# Interface mutations in a minibinder against a DUF5082 protein

The target was a DUF5082 domain-containing protein from Bacillota.

Target sequence: MELKELSRRISRYRANVENLQLEKNRLLNEIDALDQEALKIKEYKWQAQNRFKCRVDNIAGMDRYSSRNITNLKGRLKSINSLNDGKSYVANAMNAIDSMLRDVENAIRSRNDRIYEINQQLCTYEDNIEQLRIKKEEWRVSNGTVQFNV

Starting binder sequence: ELEEFFEELREIVEDSKDEEDFFERLNRFLRKILRKRSEEIIENLEPVEVIKEELDILLDIFAFPEGTGDFDKEAVLEAIDEIEERAKR

In silico complex, binder last:
């Protein structure tokens, strides 16, 4: 009767431990996937910035063959593609990509926070299981001392 | 889908009053797409490559210096048609 209740509690706590370990493993896999995506976003941003710099350099190279009309066109194209002008289209686009990167990084951080919580819960369950094992062994010793009279 | 992306892009070109209005609308569209896609990356673990094509289009739409520096809707719409044709290949 009492032994069956102790065994039932141990089995339930072990099921909870298994569920937490499964959640932790899922979160670790998600963090790995999100880390890879964050690196791709950073690399994409770097490549895009290099493209804009090359565009500005190519526009400047047009000076060798330019007329007055080409000078006006160059001015407008430089303004659109300027990474140093915080109000330009491309600068605003880079800020939007930074916002996306920040969201992914926050999702990673949230998952790491949950893993920390899971580790604390696992420690608590392992302690509780050990206490129940001790009580179960004490019950067995009490009954075992009666079993063998010589 | 890319089909809905191109339709909305064409509407932005047609609805814009001038070049400043066009870039402002285009920036809002870019932010809208990136917010939606960041949720899909986080919730569904979708790879960034899913949005790369749309992002490249929005960042490269002004790689066409053939304009006079004035906003030319027909030139931009023709560029969009050419970009869409390449994306179908």
């Amino acid at each position: 009767m009492e032994l069956k209740e102790l065994s039932r509690r141990i089995s339930r706590y072990r099921a909870n431990v298994e569920n937490l370990q499964l959640e932790k493993n899922r979160l670790l896999n998600e963090i790995d996937a999100l880390d890879q995506e964050a690196l791709k976003i950073k690399e994409y941003k770097w490549q895009a910035q290099n493209r804009f710099k090359c565009r500005v350099d190519n526009i400047a190279g047009m000076d060798r063959y330019s007329s007055r009309n080409i000078t006006n066109l160059k001015g407008r194209l430089k303004s659109i593609n300027s990474l140093n002008d915080g109000k330009s289209y491309v600068a605003n686009a880079m800020n939007a990509i930074d916002s996306m990167l920040r969201d992914v990084e926050n999702a990673i951080r949230s998952r790491n926070d949950r893993i920390y919580e899971i580790n604390q819960q696992l420690c608590t369950y392992e302690d509780n299981i050990e206490q129940l094992r001790i009580k179960k062994e004490e019950w067995r010793v009490s009954n075992g001392t009666v079993q063998f009279n010589v | 889908e890319l089909e809905e992306f191109f339709e909305e892009l064409r509407e932005i070109v047609e609805d814009s009053k001038d070049e400043e209005d066009f870039f402002e609308r285009l920036n809002r569209f870019l932010r809208k797409i990136l917010r939606k896609r960041s949720e899909e990356i986080i919730e569904n673990l979708e790879p960034v490559e899913v949005i790369k094509e749309e992002l490249d289009i929005l960042l490269d739409i002004f790689a066409f210096p053939e304009g006079t520096g004035d906003f030319d809707k027909e030139a931009v719409l023709e560029a969009i048609d050419e970009i869409e044709e390449r994306a179908k290949r």

All structures were predicted, and every change in binding was computed from those models rather than measured.

## Leu45→Arg and Val48→Tyr

This mutant ranked far below the starting binder, which remained the template, the best design so far. The binder's loop residue Leu45 had packed against target Glu30, Ala33 and Leu34, whereas arginine found no stable partner. In helix 3, Tyr48 kept valine's contacts and added target Tyr44, so the lost loop packing was a plausible cause.

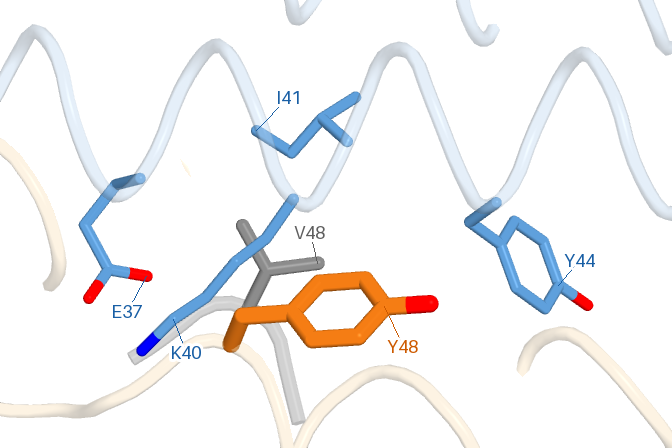
Val48→Tyr near target Glu37, Lys40, Ile41 and Tyr44, with the old side chain gray, the new one orange and target residues blue. Throughout, dashed lines are the polar contacts of just the one model drawn; a bond that most other predictions lack is treated as absent in the text.

## Val48→Asn and Leu59→Tyr

Computed binding fell sharply. Val48 had rested on target Lys40 and Ile41, with a backbone hydrogen bond to Glu37; polar asparagine only grazed Glu37. Further along helix 3, Tyr59 touched target Phe52 and Arg55 but lost leucine's packing on Tyr44 and Met94. Either loss of nonpolar contact could have mattered.

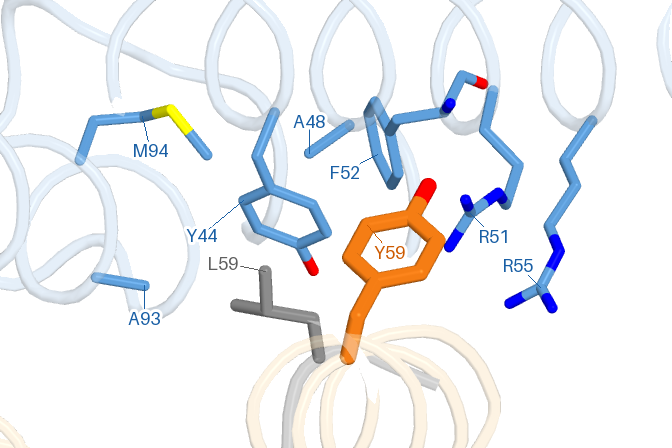
Leu59→Tyr with target Tyr44, Ala48, Arg51, Phe52, Arg55, Ala93 and Met94.

## Glu19→Arg and Ile41→Met

The mutant underperformed the template in silico. Glu19, in helix 2, had formed a salt bridge with target Arg76, and arginine put two positive charges together instead. That repulsion probably outweighed any benefit from Met41, which kept the contact with target Glu37 and also reached the target's Ile41.

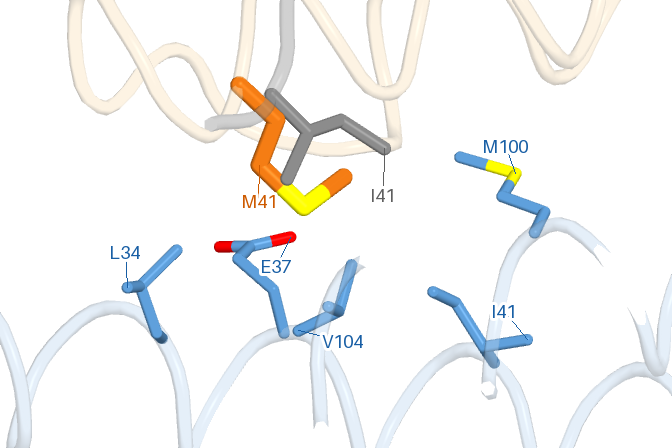
Binder Ile41→Met with target Leu34, Glu37, Ile41, Met100 and Val104.

## Leu34→Tyr and Leu58→Trp

This pair was predicted to bind much worse. The binder's Leu34, in helix 2, had lain against target Ala96, Ile97 and Met100, and tyrosine lost the methionine. Trp58 made no lasting contact where leucine had a backbone hydrogen bond to target Tyr89. The pose shifted, suggesting that one or both rings fitted poorly.

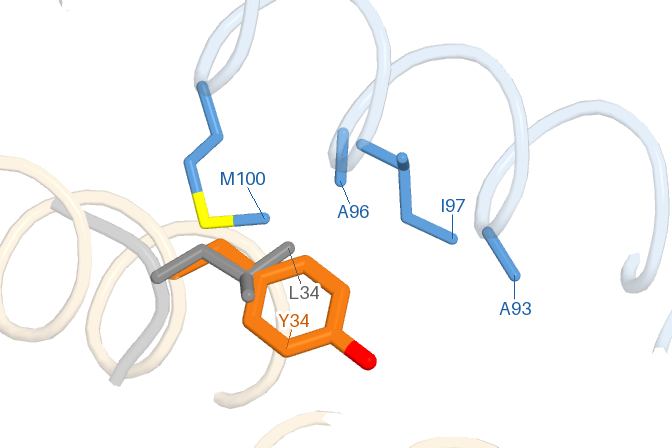
Binder Leu34→Tyr with target Ala93, Ala96, Ile97 and Met100.

## Glu20→Lys and Ile41→Leu

The mutant ranked higher and became the template. Leu41 kept isoleucine's packing on target Glu37 and added the target's Leu34, while neighbouring Ile42 gained a backbone hydrogen bond to target Arg111. Position 20, also in helix 2, had no steady contact before or after. Leucine's different branching may have improved the fit, although the charge reversal could have contributed.

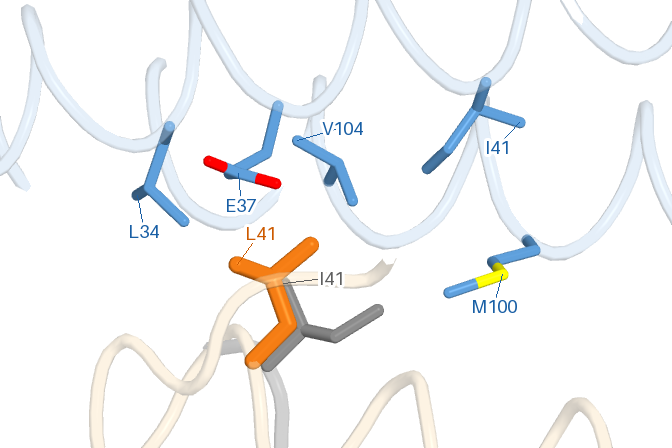
Binder Ile41→Leu with target Leu34, Glu37, Ile41, Met100 and Val104.

## Glu19→Leu and Ile42→Met

Computed binding dropped steeply, and the template was kept. Uncharged Leu19 could not form the salt bridge to target Arg76. Ile42, in helix 2, had packed on target Asp103, Val104 and Ala107; the more flexible methionine retained only Ala107 and lost the bond to Arg111. Two separate anchors appeared to have loosened.

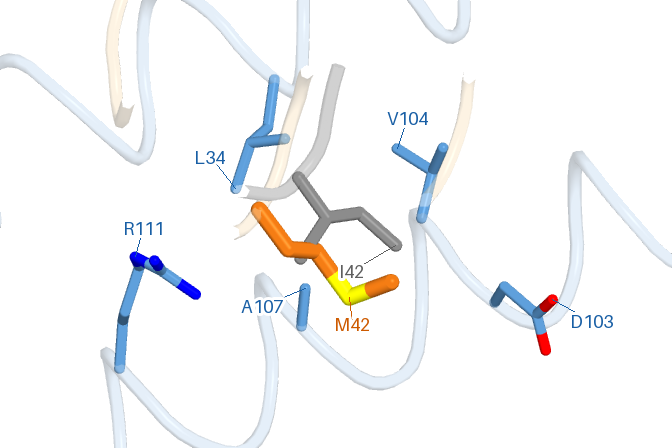
Ile42→Met with target Leu34, Asp103, Val104, Ala107 and Arg111.

## Glu19→Gln and Leu55→Phe

This mutant ranked lower. Glutamine resembles glutamate in shape but lacks its charge, and it scarcely touched target Arg76. In helix 3, Phe55 extended leucine's packing on target Tyr44 to Ala48 and Ile97. The decline despite this added contact again pointed to the salt bridge.

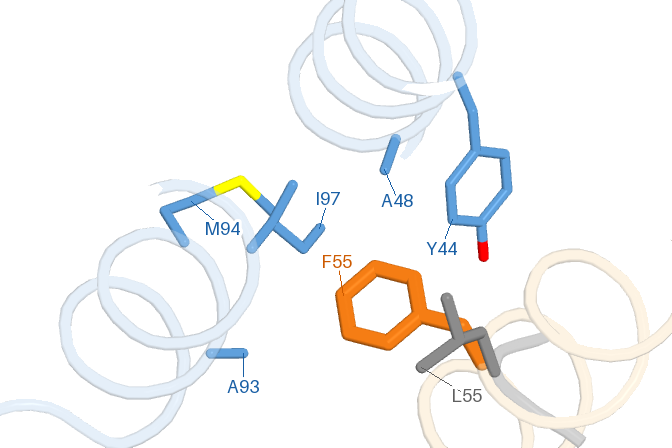
Leu55→Phe with target Tyr44, Ala48, Ala93, Met94 and Ile97.

## Leu30→Lys and Pro65→Ile

The mutant ranked far lower, and its position on the target could not be modelled reliably. In the template, Leu30 of helix 2 had covered target Ala93, and the loop residue Pro65 had touched target Leu77. A charge on a nonpolar surface or the loss of proline's rigidity might have been responsible, but the contacts could not say.

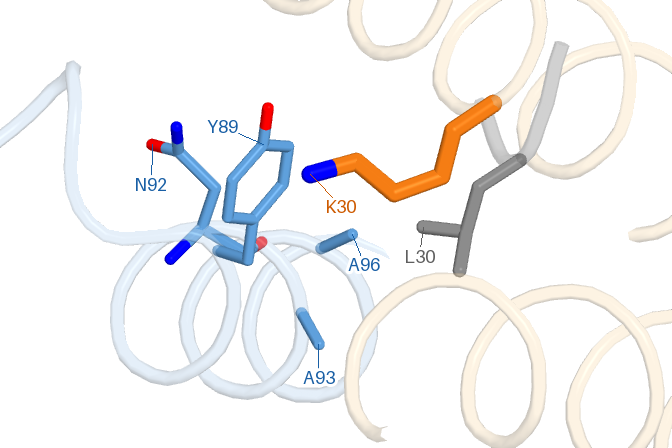
Leu30→Lys with target Tyr89, Asn92, Ala93 and Ala96.

## Leu34→Arg and Phe64→Leu

Predicted binding was much worse. The binder's Arg34 formed a salt bridge with target Asp103 and touched Ala96, Ser99 and Met100, but gave up leucine's contact with Ile97. Loop position 64, previously without a stable partner, only brushed target Ile80. Helix 2 also lost packing on target Ile80 and Tyr89, suggesting that the new ion pair did not repay the lost hydrophobic fit.

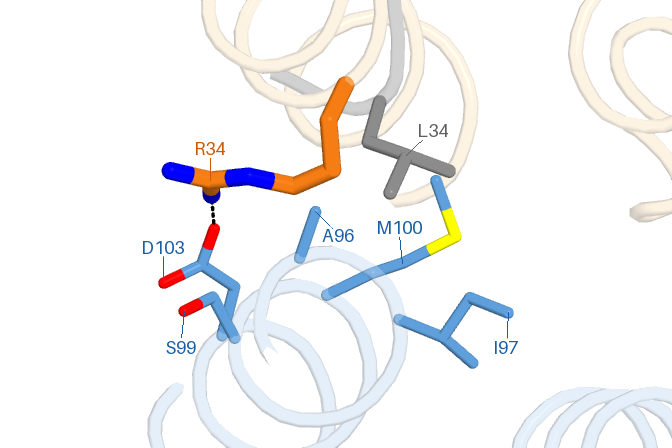
Binder Leu34→Arg with target Ala96, Ile97, Ser99, Met100 and Asp103.

## Leu30→Met and Ser38→Arg

The template outperformed this mutant in silico. Met30 kept target Ala93 and added Tyr89, while Arg38, also in helix 2, kept serine's contact with target Met100 and formed a salt bridge with Asp103. Against these gains, the binder's Leu34 lost target Ile97, a possible sign that the longer side chains disturbed nearby packing.

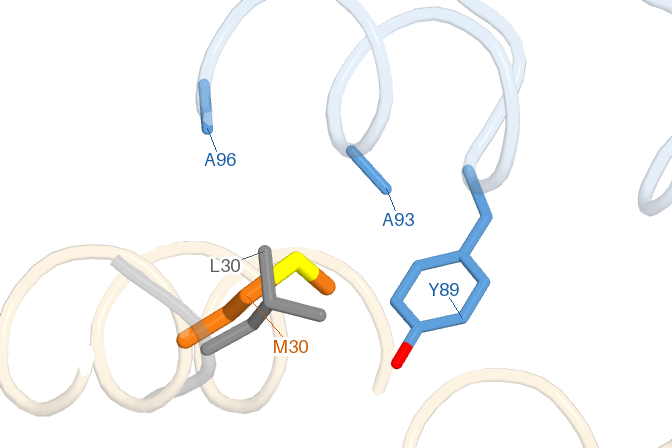
Leu30→Met with target Tyr89, Ala93 and Ala96.

## Leu26→Val and Thr68→Asn

Computed binding went down. Leu26, in helix 2, had packed on target Tyr89, and the loop residue Thr68 on target Asn69. Neither replacement held its contact, and binder Asn27 and Leu58 also lost Tyr89. Valine may have been too short to reach the ring.

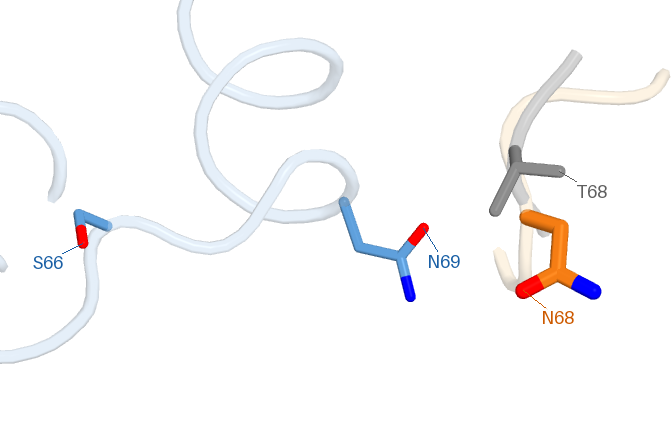
Thr68→Asn with target Ser66 and Asn69.

## Leu26→Phe and Glu66→Ser

This mutant underperformed by a wide margin. Phe26 also failed to hold target Tyr89, so shape seemed to matter here more than length alone. In the loop, Ser66 gained a hydrogen bond to target Arg76 where glutamate had no steady contact, though the change removed a negative charge near that arginine.

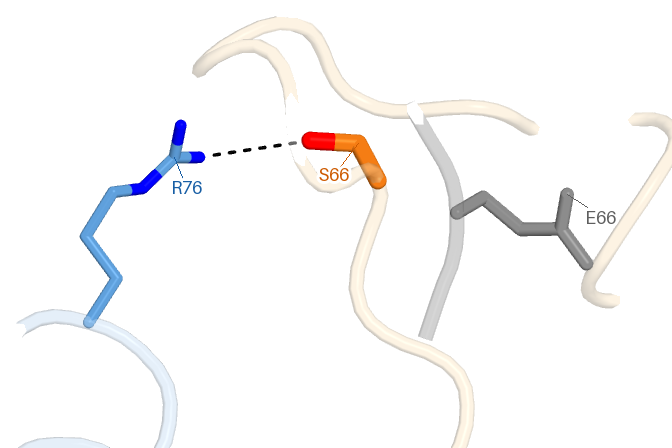
Glu66→Ser with target Arg76, the old binder overlaid on the new pose.

## Arg31→Ala and Leu59→Met

The mutant ranked about level with the template and was not carried forward. Shortening Arg31, in helix 2, nearly removed its contact with target Ala96. Met59 kept target Tyr44 and exchanged Phe52 and Arg55 for Ala48 and Ala93. A flexible nonpolar chain seemed tolerable here, although the two mutations might have offset each other.

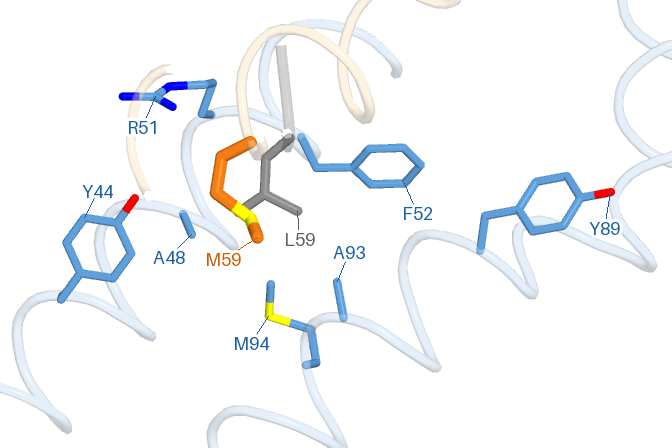
Leu59→Met with target Tyr44, Ala48, Arg51, Phe52, Tyr89, Ala93 and Met94.

## Glu24→Lys and Asn27→Glu

This mutant was predicted to bind better and became the template. Position 27, in helix 2, switched its packing from target Tyr89 to Asn92, while position 24 stayed clear of the target. Binder Glu19, Leu30 and Arg37 gained contacts with target Tyr89, Ala96 and Met100 respectively, though others were lost, including Leu26 on Tyr89. Opposite charges three residues apart can stabilize a helix, which may have helped, but neither mutation was tested alone.

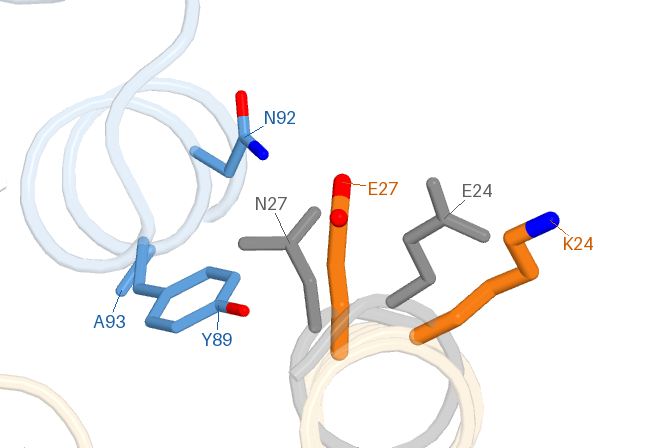
Asn27→Glu and Glu24→Lys with target Tyr89, Asn92 and Ala93.

## Lys52→Gln and Leu58→Met

The mutant ranked below the new template. Gln52, in helix 3, packed on target Tyr44 as lysine had, and position 58 lacked a stable contact with either side chain. These contacts did not explain the decline, although elsewhere binder Arg37 lost target Met100 and binder Val48 lost target Lys40.

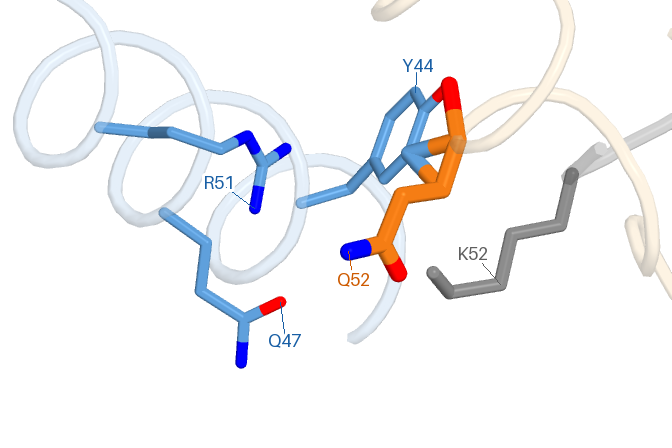
Lys52→Gln with target Tyr44, Gln47 and Arg51.

## Val48→Ser and Leu59→Phe

Computed binding went down markedly. Small, polar Ser48 lost all of valine's contacts with target Glu37, Lys40 and Ile41. Phe59 kept the template's packing on target Ala48 and Ile97 and added Ala93 and Met94. The vacated patch at position 48 offered one explanation, but the ring at 59 could also have been costly.

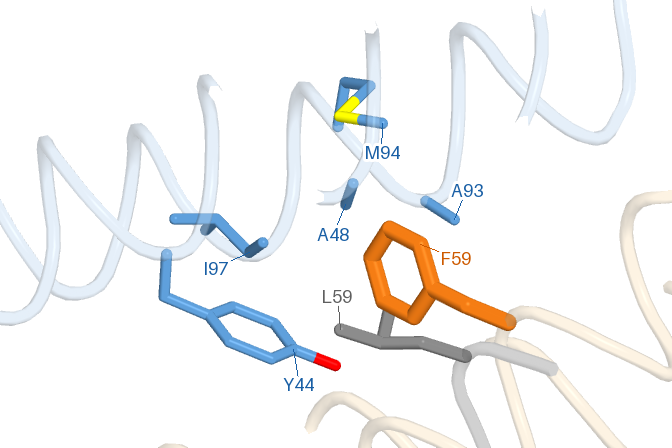
Leu59→Phe with target Tyr44, Ala48, Ala93, Met94 and Ile97.

## Glu46→Ser and Leu59→Phe

This mutant ranked far lower, leaving the template unchanged. Loop position 46 had no steady target contact with either residue. Phe59 packed widely, on target Tyr44, Ala48, Phe52, Ala93, Met94 and Ile97, while distant binder Glu19 lost target Tyr89. With Val48 intact this time, suspicion fell on the ring, which may have been too bulky to let the helices seat well.

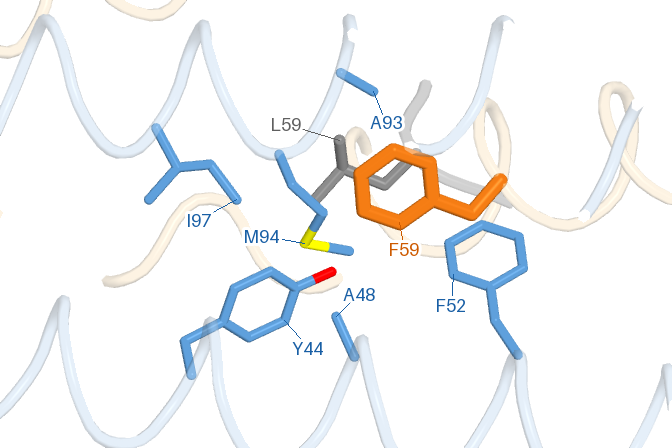
Leu59→Phe with target Tyr44, Ala48, Phe52, Ala93, Met94 and Ile97.

## The final design

The best design carried Glu20→Lys, Glu24→Lys, Asn27→Glu and Ile41→Leu. It ranked above the starting binder, and its interface was predicted with confidence.

Final binder sequence: ELEEFFEELREIVEDSKDEKDFFKRLERFLRKILRKRSEELIENLEPVEVIKEELDILLDIFAFPEGTGDFDKEAVLEAIDEIEERAKR

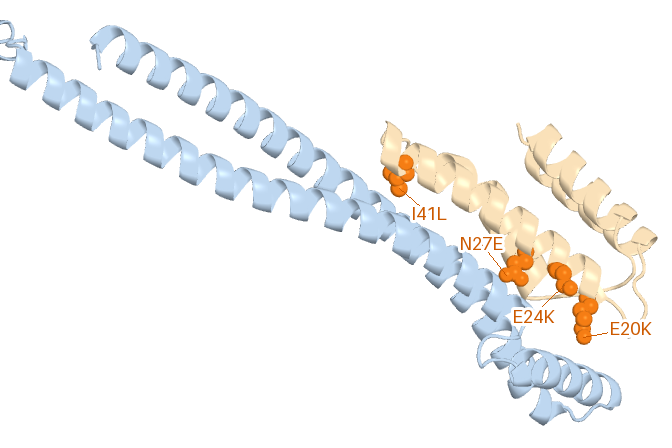
The final complex, with the target pale blue, the binder pale orange and side chains that differ from the start as orange spheres.

## What the target wants from a binder

The predictions favored aliphatic side chains along the target's helices, although paired mutations leave each assignment an inference. In helix 2, binder Leu30 and Leu34 covered target Ala93, Ala96, Ile97 and Met100, and Ile42 met target Asp103 and Ala107. Binder Leu41, Leu45 and Val48 covered the target surface from Glu30 to Ile41. In helix 3, binder Lys52 and Leu55 rested on target Tyr44, and position 59, against target Ala48 and Ile97, suited leucine or perhaps methionine.

Among polar residues, the models favored binder Glu19 opposite target Arg76, and Glu27 beside target Asn92 in combination with Lys24. Binder Asp56 and Asp60 paired with target Arg51 but were never varied.

The computed outcomes argued against removing the charge at binder position 19, replacing Leu26 or Val48, placing aromatic rings at 34 or 59, and putting positive charges at 30, 34 or 45. Additional contacts, even new salt bridges to target Asp103, did not improve predicted binding when existing hydrophobic packing was lost.